Side-chain chemistry of a nanobody against LolD

A loop glutamate, within reach of both CDR1 and CDR3 of the starting nanobody, marked this site on the lipoprotein-releasing system ATP-binding protein LolD. All structures and binding outcomes described here were computed, not measured.

Target sequence: MSDPHDHTDAPVLRGERLSKLYPDGEVAALRGVSLQVAAGESVAVVGPSGCGKTTLLHLLGGLDRPTEGEVFFRGTPLAKLDGDQYRAREIGFVFQSFHLLTTLSAVENIQIPMFETPWTPRERASRAEELIKQVGMAHRRNHRPTRLSVGERQRIAIARALANEPSVLLADEPTGNLDSRNQDEILRLLEDLRRSRGLTLVTVTHSAEVAAAAGRVVRMRDGLVVET

Starting nanobody: QVQLVESGGGLVQAGGSLRLSCAASGFTFDISYMRWYRQAPGKEREWVAAIGPISGSTYYADSVKGRFTISRDNAKNTVYLQMNSLKPEDTAVYYCNVKARGSNGLTEYYWGQGTQVTVSA

Residues are numbered sequentially along each chain, not by an antibody scheme. The glutamate was target Glu165, met by binder Arg35, Lys99 and Tyr109. Each mutant was built on the current lead, initially the starting nanobody, and compared with it.

Mutant 1. I'd call L106I a heavy loser for predicted binding. Binder Leu106, in CDR3, had nestled among target Phe73, Leu81, Gln85, Tyr86 and Glu90, whereas the mutant could not be placed reliably. Isoleucine is similarly hydrophobic but branches nearer the backbone, so this patch probably selected for shape.

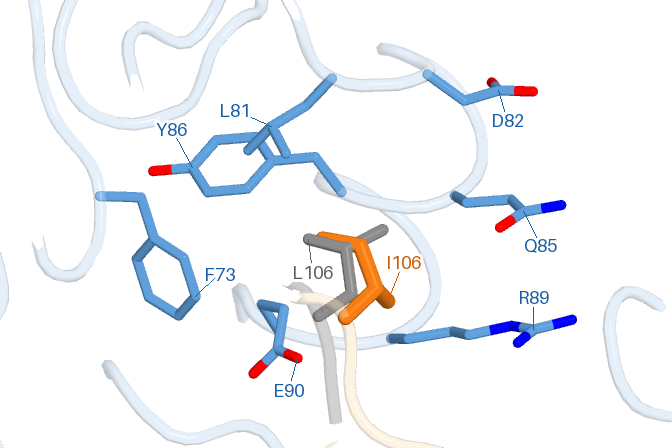
L106I beside target Phe73, Leu81, Gln85 and Tyr86, with the old side chain gray, the new one orange and target residues blue. These views use one predicted model apiece and draw its polar contacts as dashes; the text follows the consensus of the predictions, so the two can differ.

Mutant 2. The thing to know about R101P/T107S is that it strengthened the modelled interaction. In CDR3, Pro101 rested against target Arg74 as arginine had, while Ser107 kept threonine's hydrogen bonds to target Glu90 and added one to Arg74. A stiffer loop, less charge repulsion or the new bond might have helped, but neither mutation was tested alone. This became the current lead.

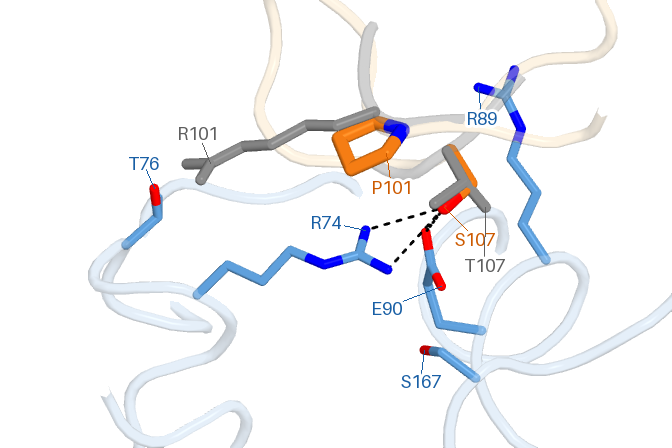
R101P/T107S with target Arg74, Thr76, Arg89 and Glu90.

Mutant 3. Predicted affinity following Y59Q/K99D turned out far lower. Tyr59 in CDR2 had touched target Gln134 and hydrogen-bonded to Ser196, and Lys99 in CDR3 had bonded to the target backbone at Arg89, Asn164 and Glu165. No dependable complex emerged. Aspartate cannot donate hydrogen bonds to backbone carbonyls, a plausible cause, although losing the tyrosine may also have mattered.

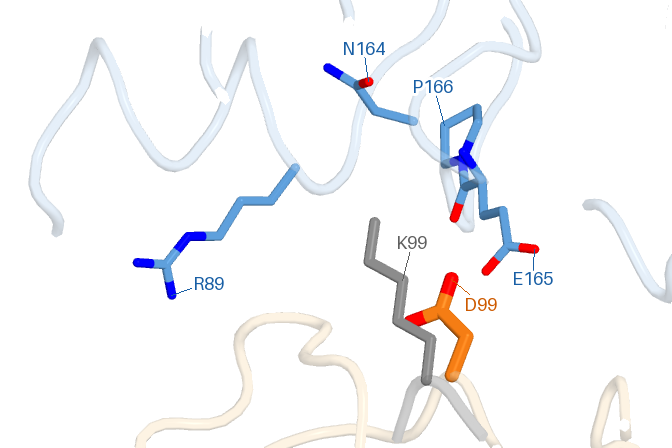
K99D laid onto the earlier design's pose, near target Arg89, Asn164 and Glu165.

Mutant 4. Put simply, P101G was predicted to make the binder stick less tightly. Glycine gave up proline's contact with target Arg74, and binder Tyr59 lost its hydrogen bond to target Ser196. The ring probably supplied both a packing surface and restraint for CDR3.

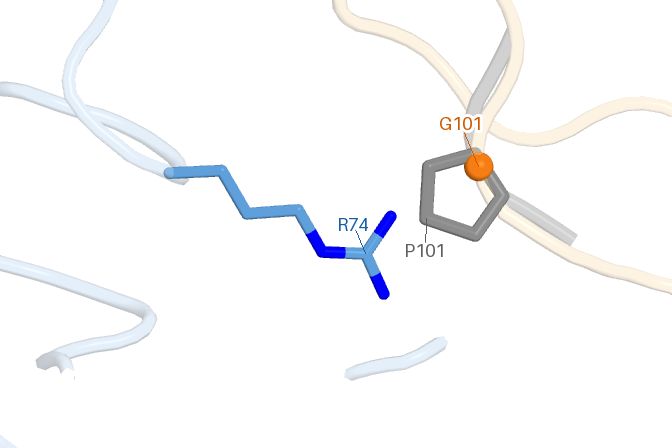
P101G beside target Arg74.

Mutant 5. Against the target, R35Y/G105L performed worse than the current lead in the prediction. Arg35 in CDR1 had formed salt bridges with target Glu130 and Glu165; tyrosine instead hydrogen-bonded to Arg127 and Glu165. In CDR3, where Gly105 had only grazed the surface, leucine touched target Thr76 and bonded through its backbone to Arg74. These gains apparently did not repay the missing salt bridges and the hydrogen bonds lost by binder Tyr59 and Tyr109.

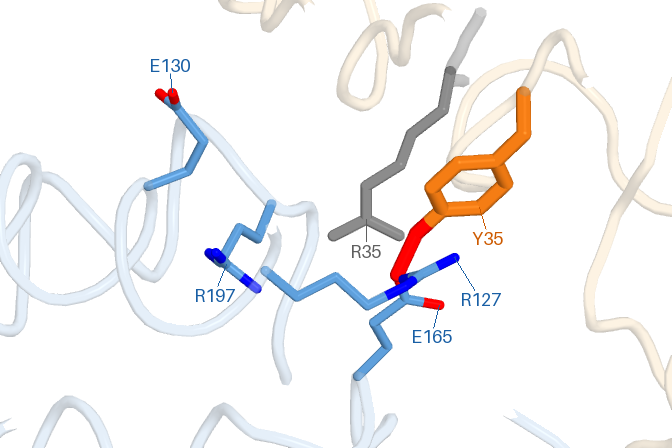
R35Y with target Arg127, Glu130, Glu165 and Arg197.

Mutant 6. I'd call Y33I/Y109W neutral for predicted binding. In CDR1, Ile33 lost tyrosine's hydrogen bonds to target Glu130 and Gln134 but lay against Glu165 and Arg197. In CDR3, Trp109 still touched target Trp119 and Glu165, without the former bonds to Asn164 and Glu165. Packing may have offset the polar losses. The pair was not carried forward.

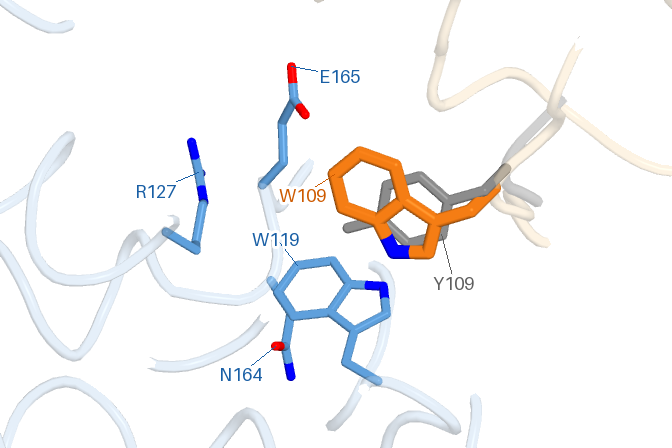
Y109W with target Trp119, Arg127, Asn164 and Glu165.

Mutant 7. The thing to know about G105D is that it greatly weakened the computed interaction. Binder Gly105 had merely brushed target Phe73, Arg74 and Glu90, yet the mutant found no convincing fit. Such light contacts do not explain the loss; perhaps the loop needed glycine's flexibility, or Glu90 repelled the new acid.

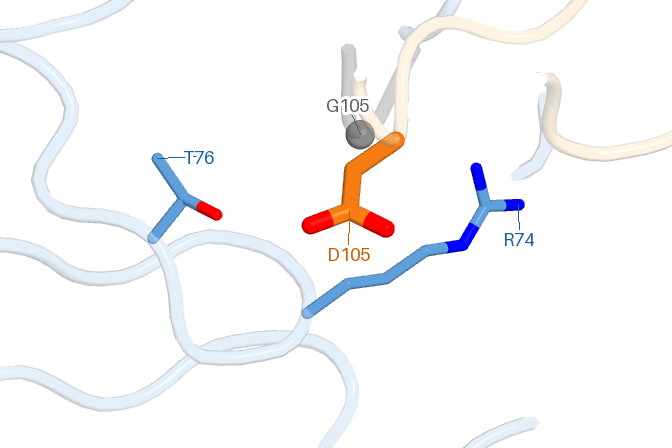
G105D laid onto the earlier design's pose, near target Arg74 and Thr76.

Mutant 8. Expected affinity following R35D/L106W turned out much lower. Binder Arg35 had paired with target Glu130 and Glu165, and binder Leu106 had occupied the patch around target Leu81 and Tyr86. The mutant's placement was uncertain. An acid facing glutamates or an oversized ring in that patch could each have been responsible.

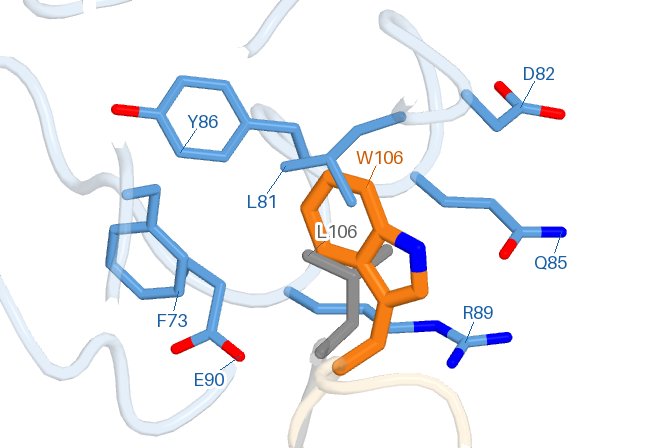
L106W laid onto the earlier design's pose, near target Phe73, Leu81, Gln85 and Tyr86.

Mutant 9. Put simply, G105I/S107Y made the modelled binder stick far less tightly. Binder Gly105 and Ser107 had both lain by target Arg74 and Glu90, with the serine hydrogen-bonding to each. No reliable arrangement remained, suggesting that this stretch of CDR3 had little room for bulk at one or both positions.

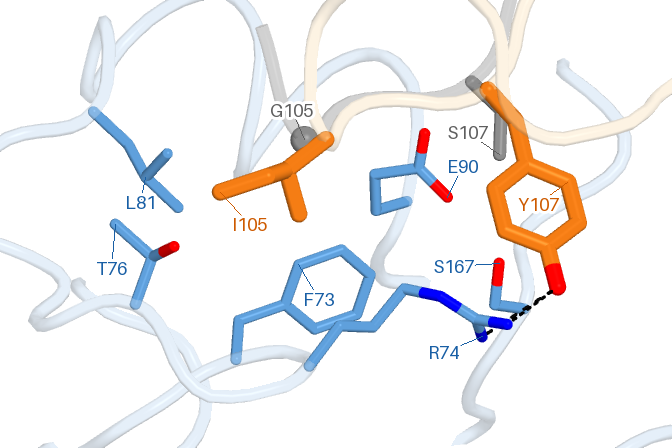
G105I/S107Y with target Phe73, Arg74, Thr76, Leu81 and Glu90.

Mutant 10. Against the target, S107E was predicted to perform far worse than the current lead. Binder Ser107 had bonded to target Arg74 and Glu90, and its replacement left no credible binding geometry. Glutamate probably put a longer, negatively charged side chain where Glu90 favored a small hydrogen-bond donor.

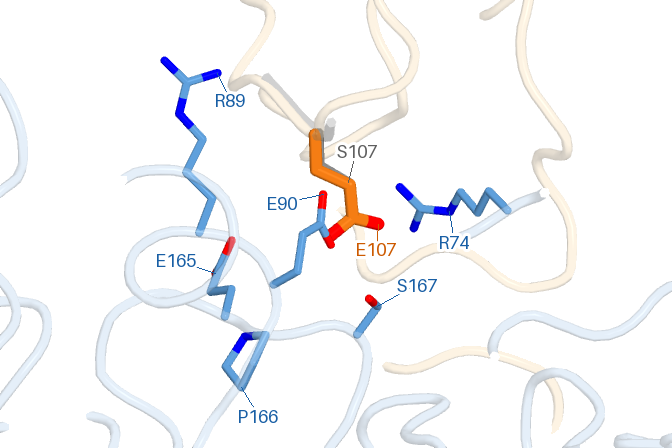
S107E laid onto the earlier design's pose, near target Arg74, Arg89 and Glu90.

Mutant 11. I'd call R35Y/S107D a loser by a wide margin for computed binding. With no trustworthy complex, nothing could be seen to replace the salt bridges of binder Arg35 or the hydrogen bonds of Ser107. The result fitted the idea that target Glu90 repels a neighboring acid, although R35Y may have shared the blame.

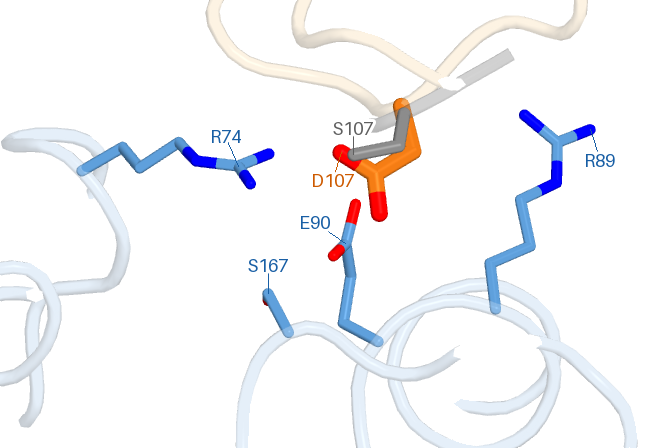
S107D laid onto the earlier design's pose, near target Arg74, Arg89, Glu90 and Ser167.

Mutant 12. The thing to know about R35N/K99H is that it sharply weakened the predicted interaction. Binder Arg35 and Lys99 had converged on target Glu165, reaching its side chain and backbone respectively. The mutant could not be positioned with confidence, probably because the shorter, largely neutral replacements lacked reach and charge.

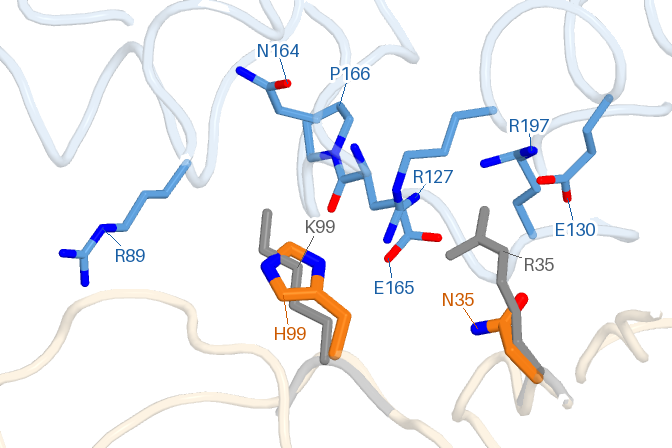
R35N/K99H laid onto the earlier design's pose, near target Arg89, Glu130, Asn164 and Glu165.

Mutant 13. Predicted affinity following Y33R turned out higher. Binder Tyr33 had hydrogen-bonded to target Glu130 and Gln134; arginine formed salt bridges with Glu130 and Glu165, apparently outweighing its closeness to the positive target Arg127. The binder shifted, bringing its Arg35 against target Trp119, its Lys99 against Arg89 and its Asn104 backbone into a bond with Thr76, while framework Glu44 left target Thr120. This became the current lead.

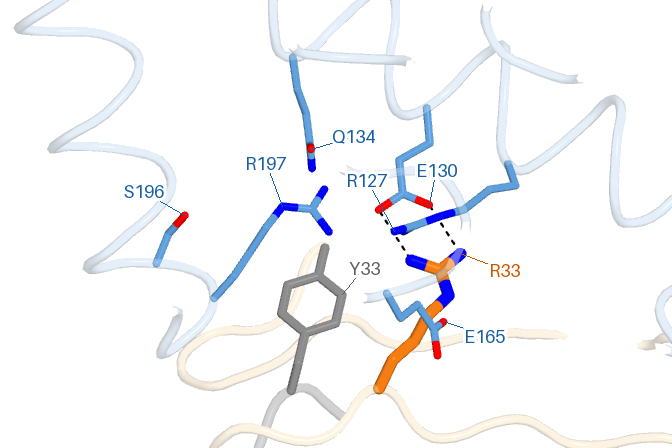
Y33R with target Arg127, Glu130, Gln134, Glu165 and Arg197.

Mutant 14. Put simply, P101D/N104S was expected to make the binder stick much less tightly. Binder Asp101 replaced proline's packing with a salt bridge to target Arg74, but the nanobody moved and its Gly105 lost a backbone bond to that arginine. In CDR3, Ser104 lacked asparagine's backbone bond to target Thr76 and scarcely reached Leu81. The new charge pair seemingly could not compensate for a disturbed loop.

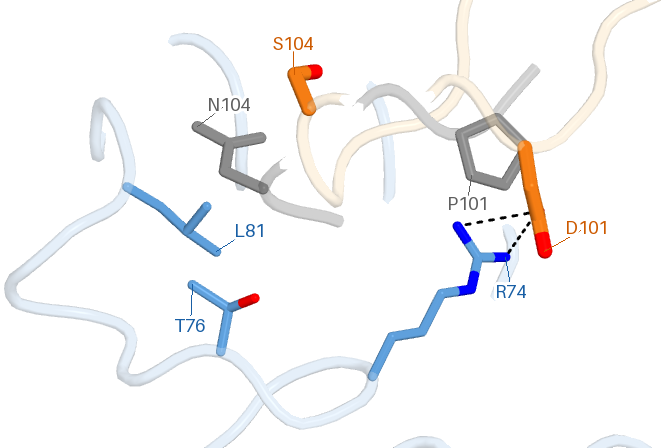
P101D/N104S with target Arg74, Thr76 and Leu81.

Mutant 15. Against the target, the modelled K99W mutant performed worse than the current lead. Tryptophan still leaned on target Arg89 but lost lysine's bonds to the backbone of Arg89, Asn164 and Glu165. Those bonds probably mattered more than gains elsewhere, such as binder Leu106 touching target Phe73.

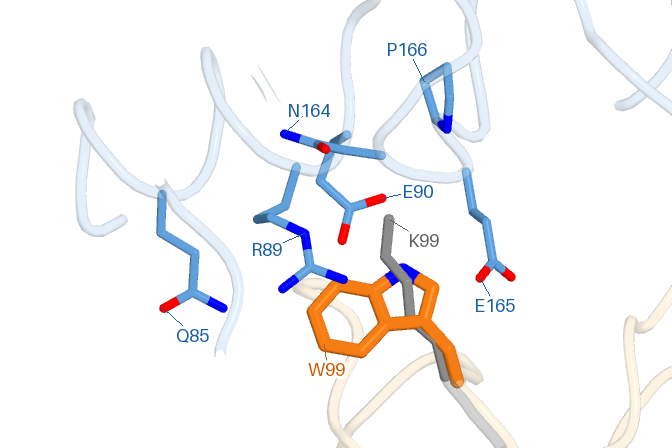
K99W with target Arg89, Glu90, Asn164 and Glu165.

Mutant 16. I'd call R33Y/N104D a loser for predicted binding. Restoring binder Tyr33 exchanged the salt bridges to target Glu130 and Glu165 for hydrogen bonds to Glu130 and Gln134. Binder Asp104 left target Thr76 and Leu81 to pair with Arg89, and the nanobody shifted. Undoing Y33R probably contributed, leaving the effect of N104D unresolved.

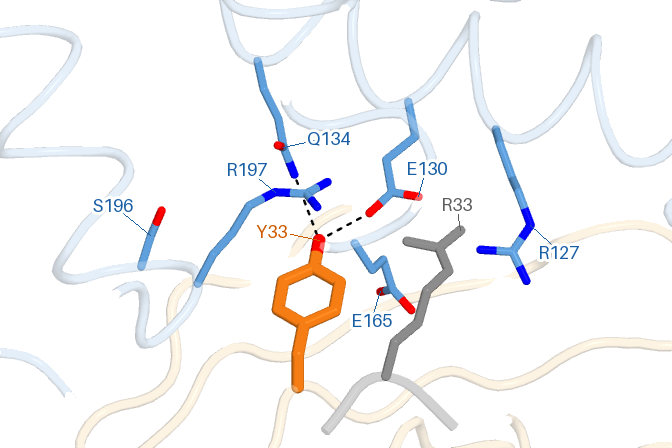
R33Y with target Arg127, Glu130, Gln134, Glu165 and Arg197.

Mutant 17. The thing to know about R35H/S107G is that it weakened the computed interaction. Binder His35 hydrogen-bonded to target Glu165 but lacked arginine's salt bridges to Glu123 and Glu165 and its contact with Trp119. Binder Gly107 kept only a backbone bond to target Glu90, and the complex rearranged. Losing either the charge or the hydroxyl could have accounted for the decline.

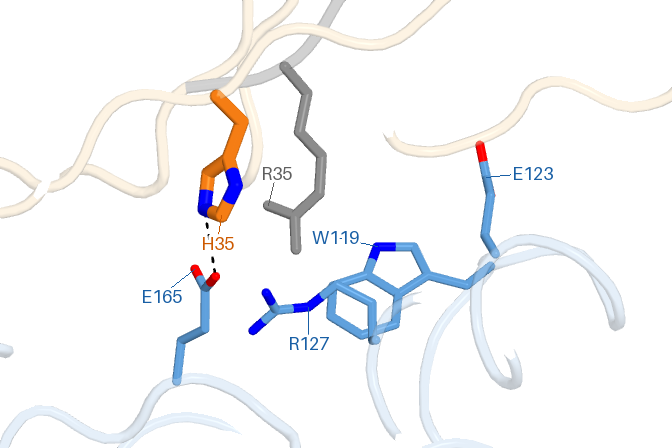
R35H with target Trp119, Glu123, Arg127 and Glu165.

The best design overall was mutant 13, carrying Y33R/R101P/T107S. Its predicted binding was far better than the starting nanobody's, with moderate confidence in the modelled interface.

Final sequence: QVQLVESGGGLVQAGGSLRLSCAASGFTFDISRMRWYRQAPGKEREWVAAIGPISGSTYYADSVKGRFTISRDNAKNTVYLQMNSLKPEDTAVYYCNVKAPGSNGLSEYYWGQGTQVTVSA

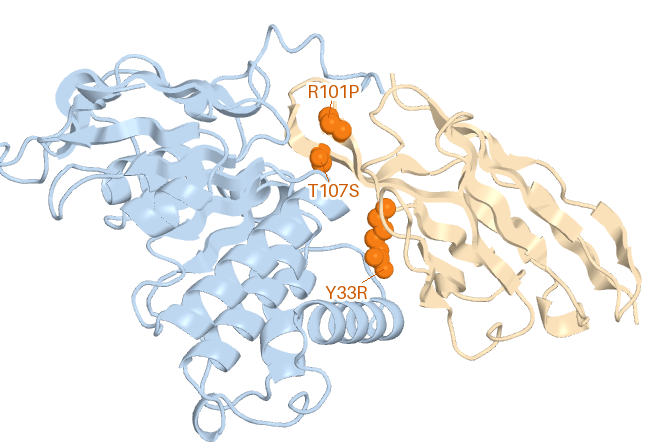
The final complex, with the target pale blue, the binder pale orange and the Y33R/R101P/T107S side chains as orange spheres.

The predictions favored long, positive side chains around target Glu165: binder Arg33 also reaching Glu130, Arg35 also reaching Glu123, and Lys99 bonding to the target backbone. Along CDR3, they favored Pro101 against target Arg74, Asn104 by Thr76 and Leu81, glycine at 105, Leu106 against Leu81, Gln85 and Tyr86, and a small hydroxyl at 107 for Glu90. Single mutations argued against tryptophan at binder position 99, glycine at 101, isoleucine at 106 and acids at 105 or 107. The preferences at 35 and 104, and the warning against bulk from 105 to 107, rested on paired mutations and were less certain.